# Nanobody substitutions against a secretion system sorting domain protein

The target was a secretion system C-terminal sorting domain-containing protein from Ignavibacteriota.

Target sequence: MPSIDGNYSFELLAGTKNGKVVCFSGGVDTVTTGFTFKEIVPDEFQLFQNYPNPFNPTTSIQFTVGSWQNIILKIYDVLGNEVATLVKEEKPVGNYEVKFNAAKLSSGIYFYQLRAGNYVETKKMLLLK

Starting nanobody binder, numbered sequentially along the chain: QVQLVESGGGLVQAGGSLTLSCVASGRTSSIDEMGWFRQAPGKEREFVAAISSSTGSTNYADSVKGRFTISRDDAKNTVYLQMNSLKPEETAVYYCAARVSTDLPYGVLYIYYWGQGTQVTVSS

The two are predicted to dock like this:
């Protein structure tokens, strides 16, 4: 089996295999250095492709929250049945990651959907046990 | 719920040294990693170094291995970045980052907090 570095440090999250920083909302907040609290502030909602993909049985789903919103992140199977709700609560602006454990699911294609107000995005992931 | 404050940036000549500090406050008990990123003008933010809160394991970008050392003081909720043999291309804003974990029934939610950055300028 290929070796996956079991260290889930910032290095893995920041330097994805495509070479991008984990926080994909544009990086440096140039809006106001005096207004910038102590965190980088994403300016938009974004749902990223899960990693690893395919996965067994754990994968990471990253997303950004561009404004304080009720965040709903759900998993669906290919028939459109909801199989899990990963997040359902208000979240402030920021950078988020869910480490999802699908040990109780069968191998197959699943969809994950992020909903935040009018923002809706769906991506596909492949569980290979 | 976590605030990060960097300090220690400034102007230094090539070959010189600086130590950056990052103090975490708020709900710090859930921090599972802290680290440093940097962003030079016109470039994407890049990883520099990180340290695990639970194991003390460290990771470094290849470009800084052997010259930079990350360490922590748990009593002060502070992470340090010792930067030696600095090069002009390391001129950037350096950001502290923290990863906070929260258990979920189906896994773990990670929340990323960032400081506002401290400028490091390395003159040739």
């Amino acid at each position: 089996m290929p070796s996956i570095d079991g260290n889930y440090s910032f290095e893995l999250l920041a330097g994805t295999k495509n070479g991008k920083v984990v926080c994909f909302s544009g990086g440096v907040d140039t809006v106001t250095t005096g207004f910038t609290f102590k965190e980088i502030v994403p300016d938009e909602f974004q749902l990223f492709q899960n990693y690893p993909n395919p996965f067994n049985p754990t994968t990471s789903i990253q997303f950004t929250v561009g404004s304080w919103q009720n965040i709903i992140l759900k998993i669906y199977d290919v028939l459109g049945n909801e199989v899990a709700t990963l997040v359902k609560e208000e979240k402030p602006v920021g950078n988020y990651e869910v480490k999802f454990n699908a040990a109780k699911l069968s191998s197959g294609i699943y969809f994950y959907q992020l909903r935040a107000g009018n923002y809706v995005e769906t991506k596909k992931m492949l569980l290979l046990k | 719920q976590v605030q990060l404050v960097e300090s220690g940036g400034g102007l230094v000549q090539a070959g010189g040294s600086l130590t950056l500090s990052c103090v975490a406050s708020g709900r710090t008990s859930s921090i599972d990693e802290m680290g440093w990123f940097r962003q030079a003008p016109g470039k994407e933010r890049e990883f520099v170094a990180a340290i695990s809160s639970s194991t003390g394991s460290t990771n470094y970008a290849d470009s800084v291995k052997g010259r930079f050392t990350i360490s922590r003081d748990d009593a002060k909720n502070t992470v340090y970045l010792q930067m030696n043999s600095l090069k002009p291309e390391e001129t950037a804003v350096y950001y502290c980052a923290a990863r906070v974990s929260t258990d979920l029934p189906y896994g773990v939610l990670y929340i990323y907090y960032w400081g506002q950055g401290t400028q490091v300028t390395v003159s040739s």

All structures and binding outcomes here were predicted by computation rather than measured.

## Design 1: serine in place of Gly107, tyrosine in place of Leu109

If both CDR3 substitutions were made, binding was predicted to be far poorer than for the template, the best design so far (here the starting nanobody). Gly107 had only grazed target Lys99, while Leu109 had rested against target Tyr96. The variant could not be placed reliably on the target. Lost glycine flexibility or the bulkier tyrosine might have been responsible.

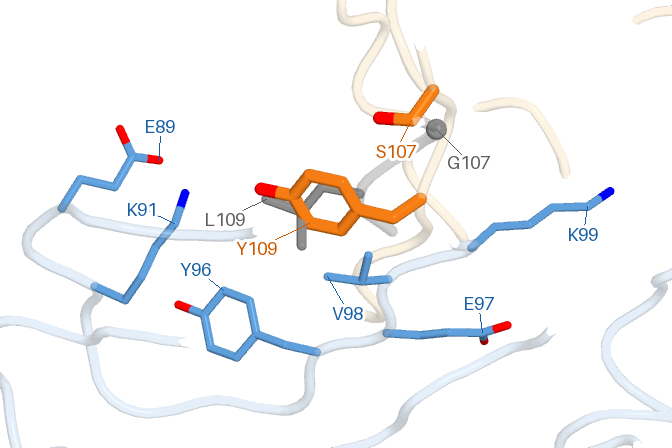
Serine at 107 and tyrosine at 109, laid onto the template's pose near target Tyr96 and Lys99, with old side chains gray, new ones orange and target residues blue. Here and below, any dashes link polar atoms that lie close in one sampled model; the text goes by what most predictions agree on, which may be fewer bonds.

## Design 2: tryptophan in place of Glu33, asparagine in place of Tyr106

Once these substitutions were made, the modelled interaction was severely undermined. Glu33, in CDR1, had made no steady target contact. Tyr106, in CDR3, had packed against target Leu86 and Phe100 and formed a backbone hydrogen bond with target Asn101. No dependable pose emerged. A small polar asparagine would cover that hydrophobic patch poorly, although the tryptophan could also have been at fault.

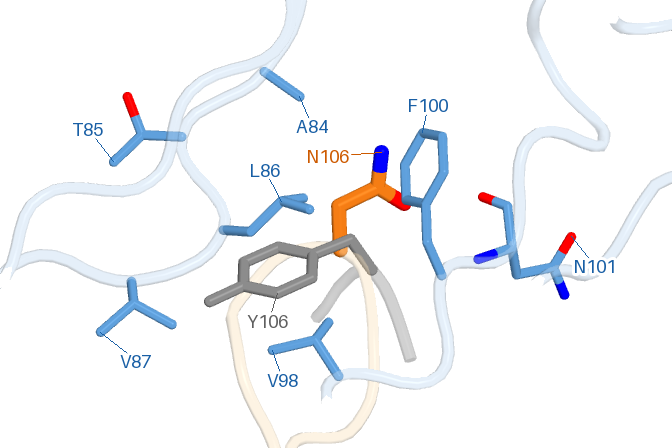
Asparagine at 106, laid onto the template's pose near target Leu86, Phe100 and Asn101.

## Design 3: glutamate in place of Ile111

Judged against the template, this variant's predicted hold on the target was firmer. Ile111, in CDR3, had packed against target Tyr96. In a shifted pose, glutamate kept that packing and added a salt bridge to target Lys91. It probably suited the site because its methylene groups could lie against the ring while its carboxylate reached the lysine. This design became the template.

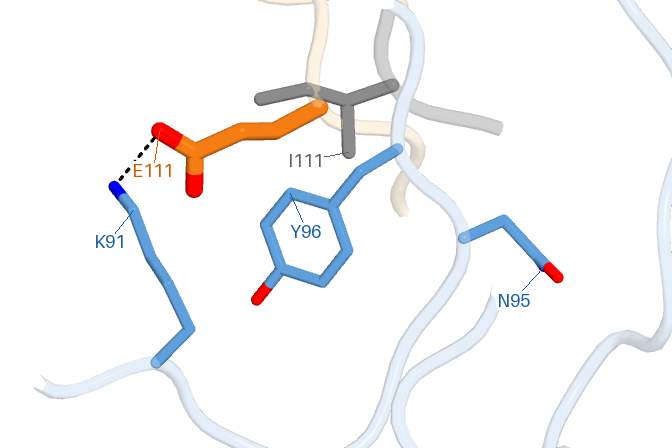
Glutamate at 111 with target Lys91, Asn95 and Tyr96.

## Design 4: arginine in place of Leu109

If arginine was placed here, binding was expected to be much poorer. Leucine had lain against target Tyr96, whereas the variant had no trustworthy pose. A long, charged side chain was probably a poor replacement for compact hydrophobic packing.

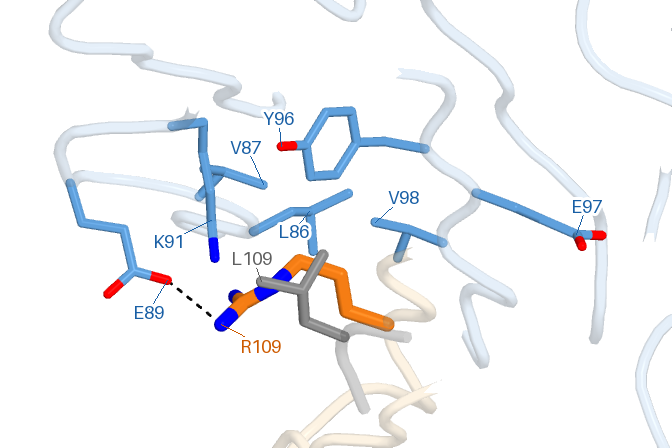
Arginine at 109 near target Lys91, Tyr96 and Val98.

## Design 5: tyrosine in place of Asp32, glutamate in place of Val108

Once both were introduced, the predicted interaction was weakened. Neither residue at CDR1 position 32 touched the target steadily, and glutamate preserved the backbone hydrogen bond between CDR3 position 108 and target Lys99. As the pose moved, binder Asn59 gained a hydrogen bond to target Glu11, and binder Ala97 met target Phe10. These contacts did not explain the decline.

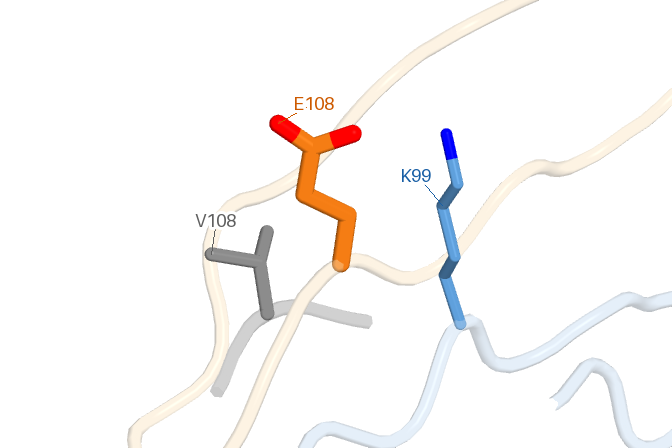
Glutamate at 108 beside target Lys99.

## Design 6: arginine in place of Glu33

Judged against the template, the arginine variant's computed hold was far looser, and its position on the target was uncertain. Glu33 had lacked a steady target contact, so no lost contact accounted for this. The charge reversal may have disturbed the nanobody's loops or their approach to the target.

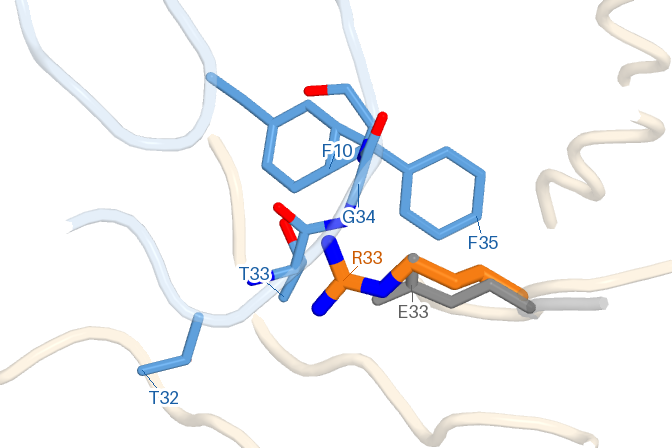
Arginine at 33, laid onto the template's pose near target Phe10, Thr33 and Phe35.

## Design 7: arginine in place of Val100, glutamate in place of Val108

If these CDR3 substitutions were combined, binding was predicted to be better. Position 100 made no steady target contact before or after, and position 108 kept its backbone bond to target Lys99. The pose shifted, bringing binder Gln1 against target Pro92, but the contacts offered no clear explanation.

Glu108 had also appeared in design 5 with the opposite result, so its partner substitution evidently mattered. Neither change was tested alone, and both were carried into the new template.

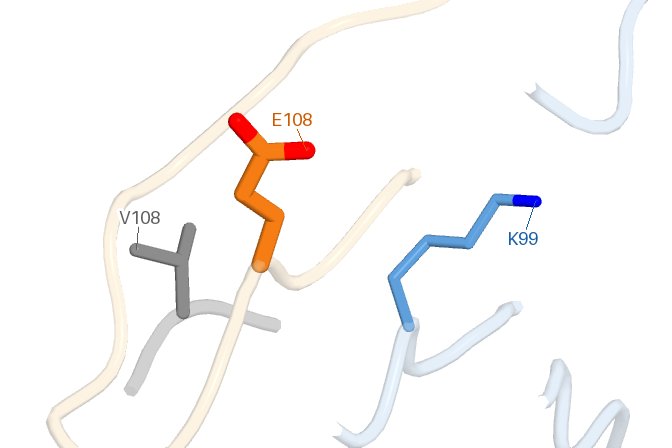
Glutamate at 108 with target Lys99.

## Design 8: tyrosine in place of Met34

Once tyrosine was introduced in CDR1, the modelled interaction was preserved at about the template's level. Methionine had just brushed target Phe10, and tyrosine made no steady contact in the altered pose. That marginal contact apparently contributed little. The template was kept.

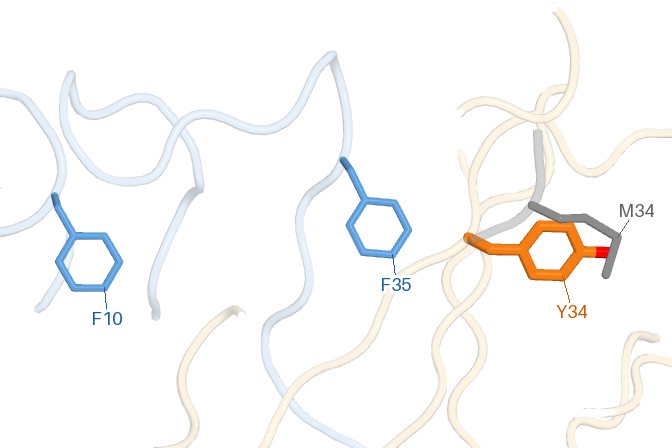
Tyrosine at 34 with target Phe10 and Phe35.

## Design 9: phenylalanine in place of Glu33

Judged against the template, this variant's predicted hold was neither firmer nor looser. Glu33 had by now come to rest on target Phe10. After a change in pose, phenylalanine packed against target Leu13 instead, and binder Asn59 met target Phe24. One hydrophobic contact seemed to have been traded for others of similar worth, and Glu33 stayed.

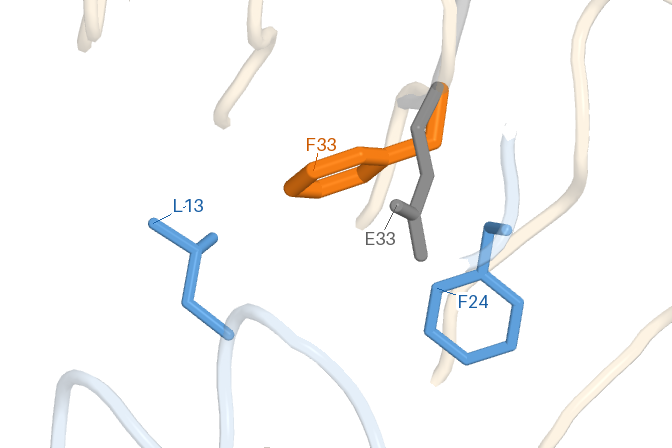
Phenylalanine at 33 near target Leu13 and Phe24, with the old binder laid onto the new pose.

## Design 10: asparagine in place of Tyr112

If this CDR3 substitution was made, binding was expected to be far poorer. Tyr112 had hydrogen-bonded to target Thr33 and Glu97, packed against target Asn95 and Glu97, and paired with the backbone of Asn95. Asparagine kept only the backbone bond, probably being too short to replace the ring. The pose shifted, and binder framework residue Tyr95 lost its contact with target Ile40.

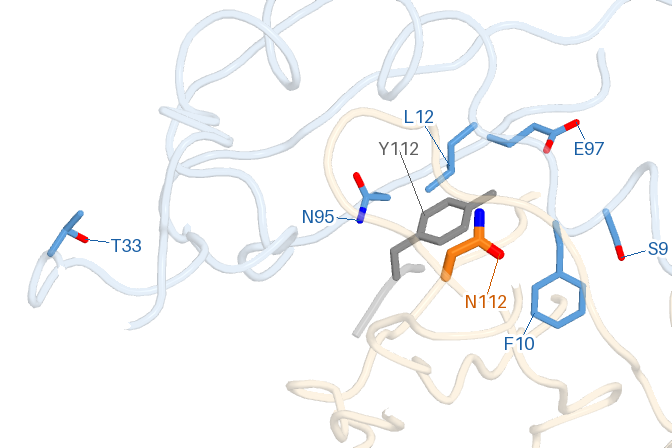
Asparagine at 112 near target Thr33, Asn95 and Glu97.

## Design 11: arginine in place of Tyr106

Once arginine was introduced, the computed interaction was badly undermined, leaving no credible pose. Tyrosine had covered target Ala84, Leu86 and Phe100 while its backbone bonded to target Asn101. This substitution, made alone, supported the idea from design 2 that the patch suited an aromatic ring better than a polar or charged group.

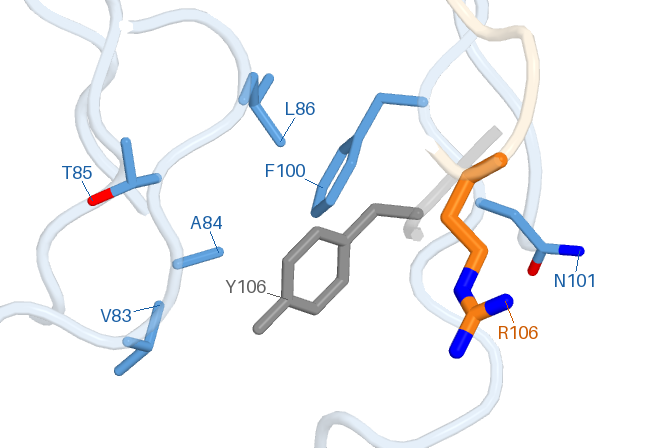
Arginine at 106, laid onto the template's pose near target Ala84, Leu86 and Phe100.

## Design 12: alanine in place of Leu109

Judged against the template, the alanine variant's modelled hold was much looser. Leucine had packed against target Tyr96, and without it no pose was well supported. Alanine added neither bulk nor charge, which suggested that removing leucine's hydrophobic surface was damaging in itself.

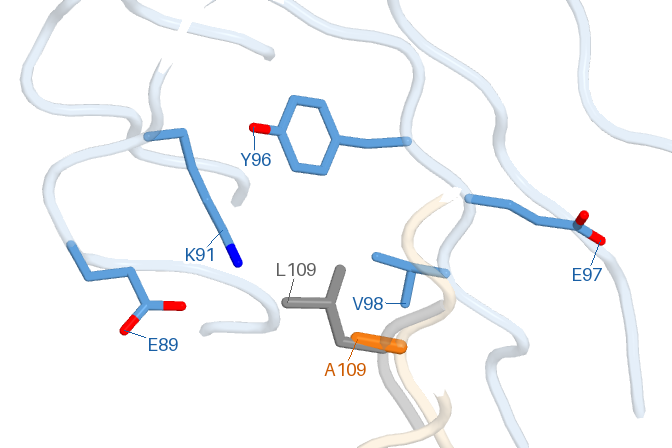
Alanine at 109 near target Tyr96 and Val98.

## Design 13: aspartate in place of Leu109

If aspartate was placed here, binding was predicted to be far poorer. Leucine's contact with target Tyr96 gave way to an uncertain placement of the whole binder. Aspartate branches like leucine, but its carboxylate would be costly to shield from water. Both signs of charge had now fared badly here.

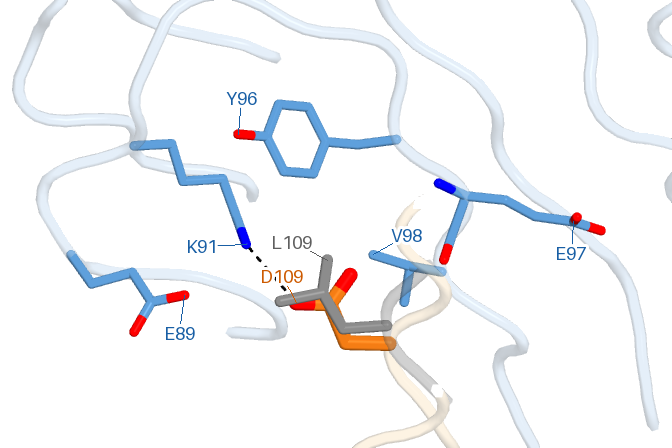
Aspartate at 109 near target Glu89, Lys91 and Tyr96.

## Design 14: histidine in place of Leu109

Once histidine was introduced, the predicted interaction was greatly weakened, again without a reliable pose. A flat, polar ring apparently could not reproduce leucine's fit against target Tyr96. Together, the variants at 109 pointed to a need for both nonpolar character and suitable size.

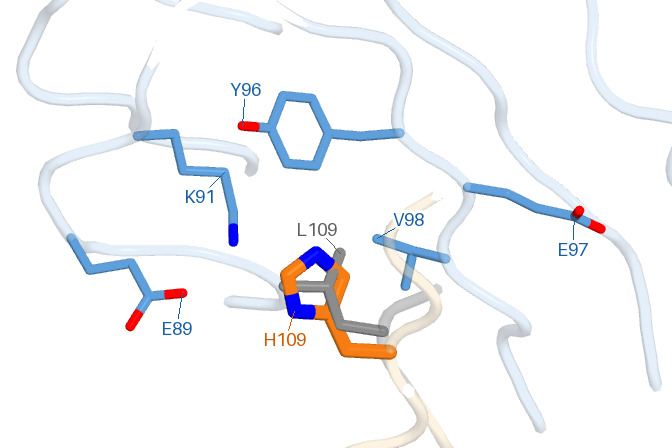
Histidine at 109 near target Tyr96 and Val98.

## Design 15: isoleucine in place of Leu104

Judged against the template, this variant's computed hold was firmer. Leu104, in CDR3, had packed against target Val98, and isoleucine reached target Leu86 as well. The pose adjusted, adding contacts between binder Phe37 and target Ala14, binder Tyr106 and target Leu105, and binder Leu109 and target Phe63. Moving the side-chain branch nearer the backbone may have seated the loop more snugly on the hydrophobic surface. This design became the template.

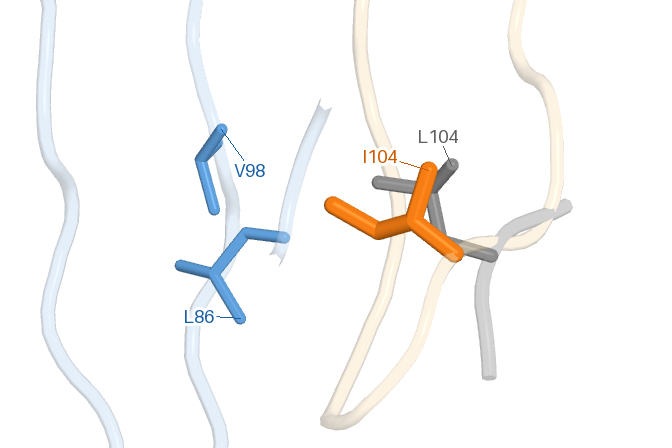
Isoleucine at 104 with target Leu86 and Val98.

## Design 16: phenylalanine in place of Tyr110, asparagine in place of Tyr112

If both CDR3 substitutions were made, binding was expected to be poorer. Phe110 retained tyrosine's backbone bond to target Glu97 and its packing on target Glu97 and Lys99. Asn112 kept the backbone bond to target Asn95 but lost the hydrogen bond to Glu97 and the packing on target Phe10, Leu13 and Asn95.

In the shifted pose, binder Glu33 gained contacts with target Thr33 and Phe35, while binder Phe37 left target Phe10 and Ala14, and binder Phe47 left target Glu11. Given design 10, Asn112 was the likelier cause of the decline.

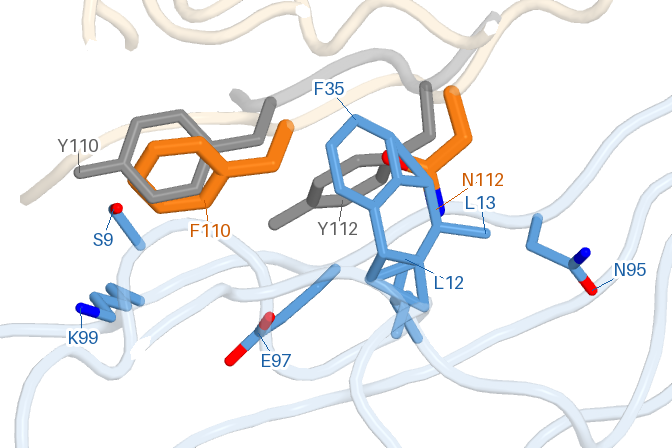
Phenylalanine at 110 and asparagine at 112 near target Leu13, Asn95, Glu97 and Lys99.

## Design 17: glycine in place of Ala50, phenylalanine in place of Tyr112

Once these were introduced, the modelled interaction was roughly preserved. Ala50, in CDR2, had packed against target Phe10, whereas glycine only skimmed target Phe24. Phe112 kept the backbone bond and packing with target Asn95 but lost the contacts with target Phe10, Leu13 and Glu97. Binder Ala97 also left Phe10 as the pose moved. Set beside the asparagine variants, this suggested that the ring at 112 mattered more than its hydroxyl, although the glycine complicated the comparison. Neither substitution was kept.

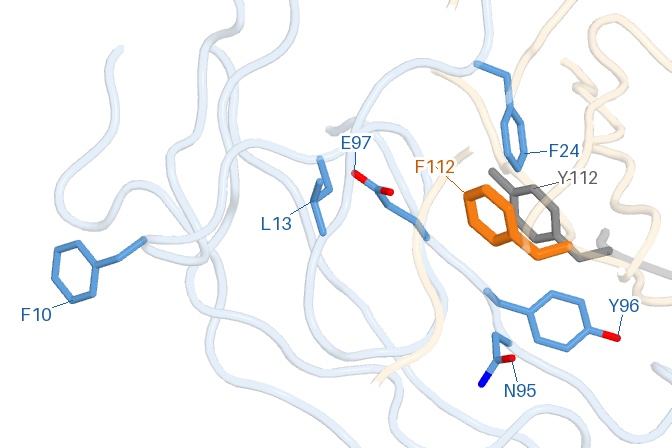
Phenylalanine at 112 near target Phe10, Leu13, Asn95 and Glu97.

## Design 18: serine in place of Thr102

Judged against the template, the serine variant's predicted hold was about the same. Neither residue at this CDR3 position contacted the target steadily, so threonine's methyl group probably mattered little. The pose shifted and binder Tyr112 lost its contact with target Phe10, at no evident cost. The template stood.

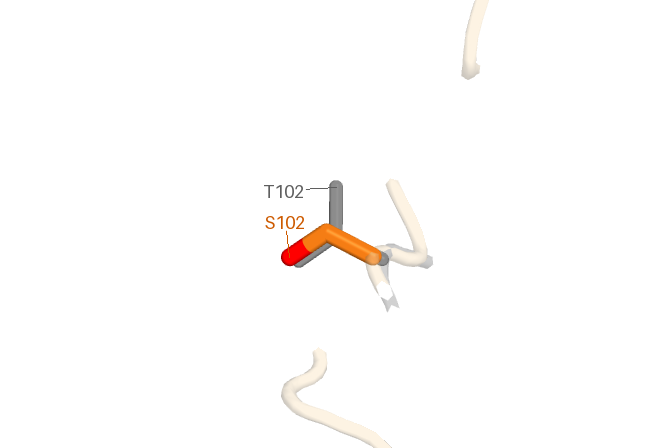
Serine at 102, with no target residue close enough to be drawn.

## The final design and what the target wanted

Design 15 was the best overall, carrying Arg100, Ile104, Glu108 and Glu111. It was predicted to bind far better than the starting nanobody, and its interface was modelled with confidence.

Final sequence: QVQLVESGGGLVQAGGSLTLSCVASGRTSSIDEMGWFRQAPGKEREFVAAISSSTGSTNYADSVKGRFTISRDDAKNTVYLQMNSLKPEETAVYYCAARRSTDIPYGELYEYYWGQGTQVTVSS

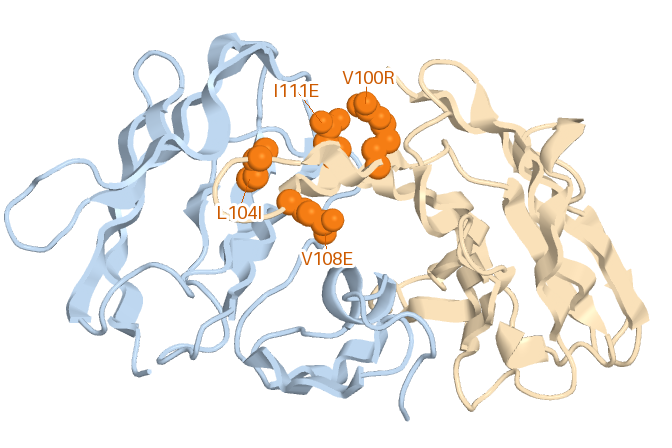
The whole final complex, with the target pale blue, the binder pale orange and side chains that differ from the start as orange spheres.

CDR3 carried the core of the modelled interface. Binder residues 106, 108, 110 and 112 formed backbone hydrogen bonds with target Asn101, Lys99, Glu97 and Asn95, respectively, much as neighbouring strands pair in a sheet. Binder Glu33, Phe37, Phe47, Ala50, Ala97 and Arg99 gathered around target Phe10, although some of these contacts could be lost without penalty. Framework residues Arg45, Tyr95 and Trp114 packed against target Ile40 but were never varied.

The predictions favored isoleucine at binder position 104 against target Leu86 and Val98, tyrosine at 106 over the patch around target Leu86 and Phe100, and leucine at 109 against target Phe63, Val87 and Tyr96. They also favored glutamate at 111 to pair with target Lys91, and an aromatic ring at 112 beside target Asn95. Arg100 and Glu108 were supported only as a pair. The predictions argued against smaller, polar or charged replacements for Leu109, against giving up the rings at 106 and 112, and against arginine at 33.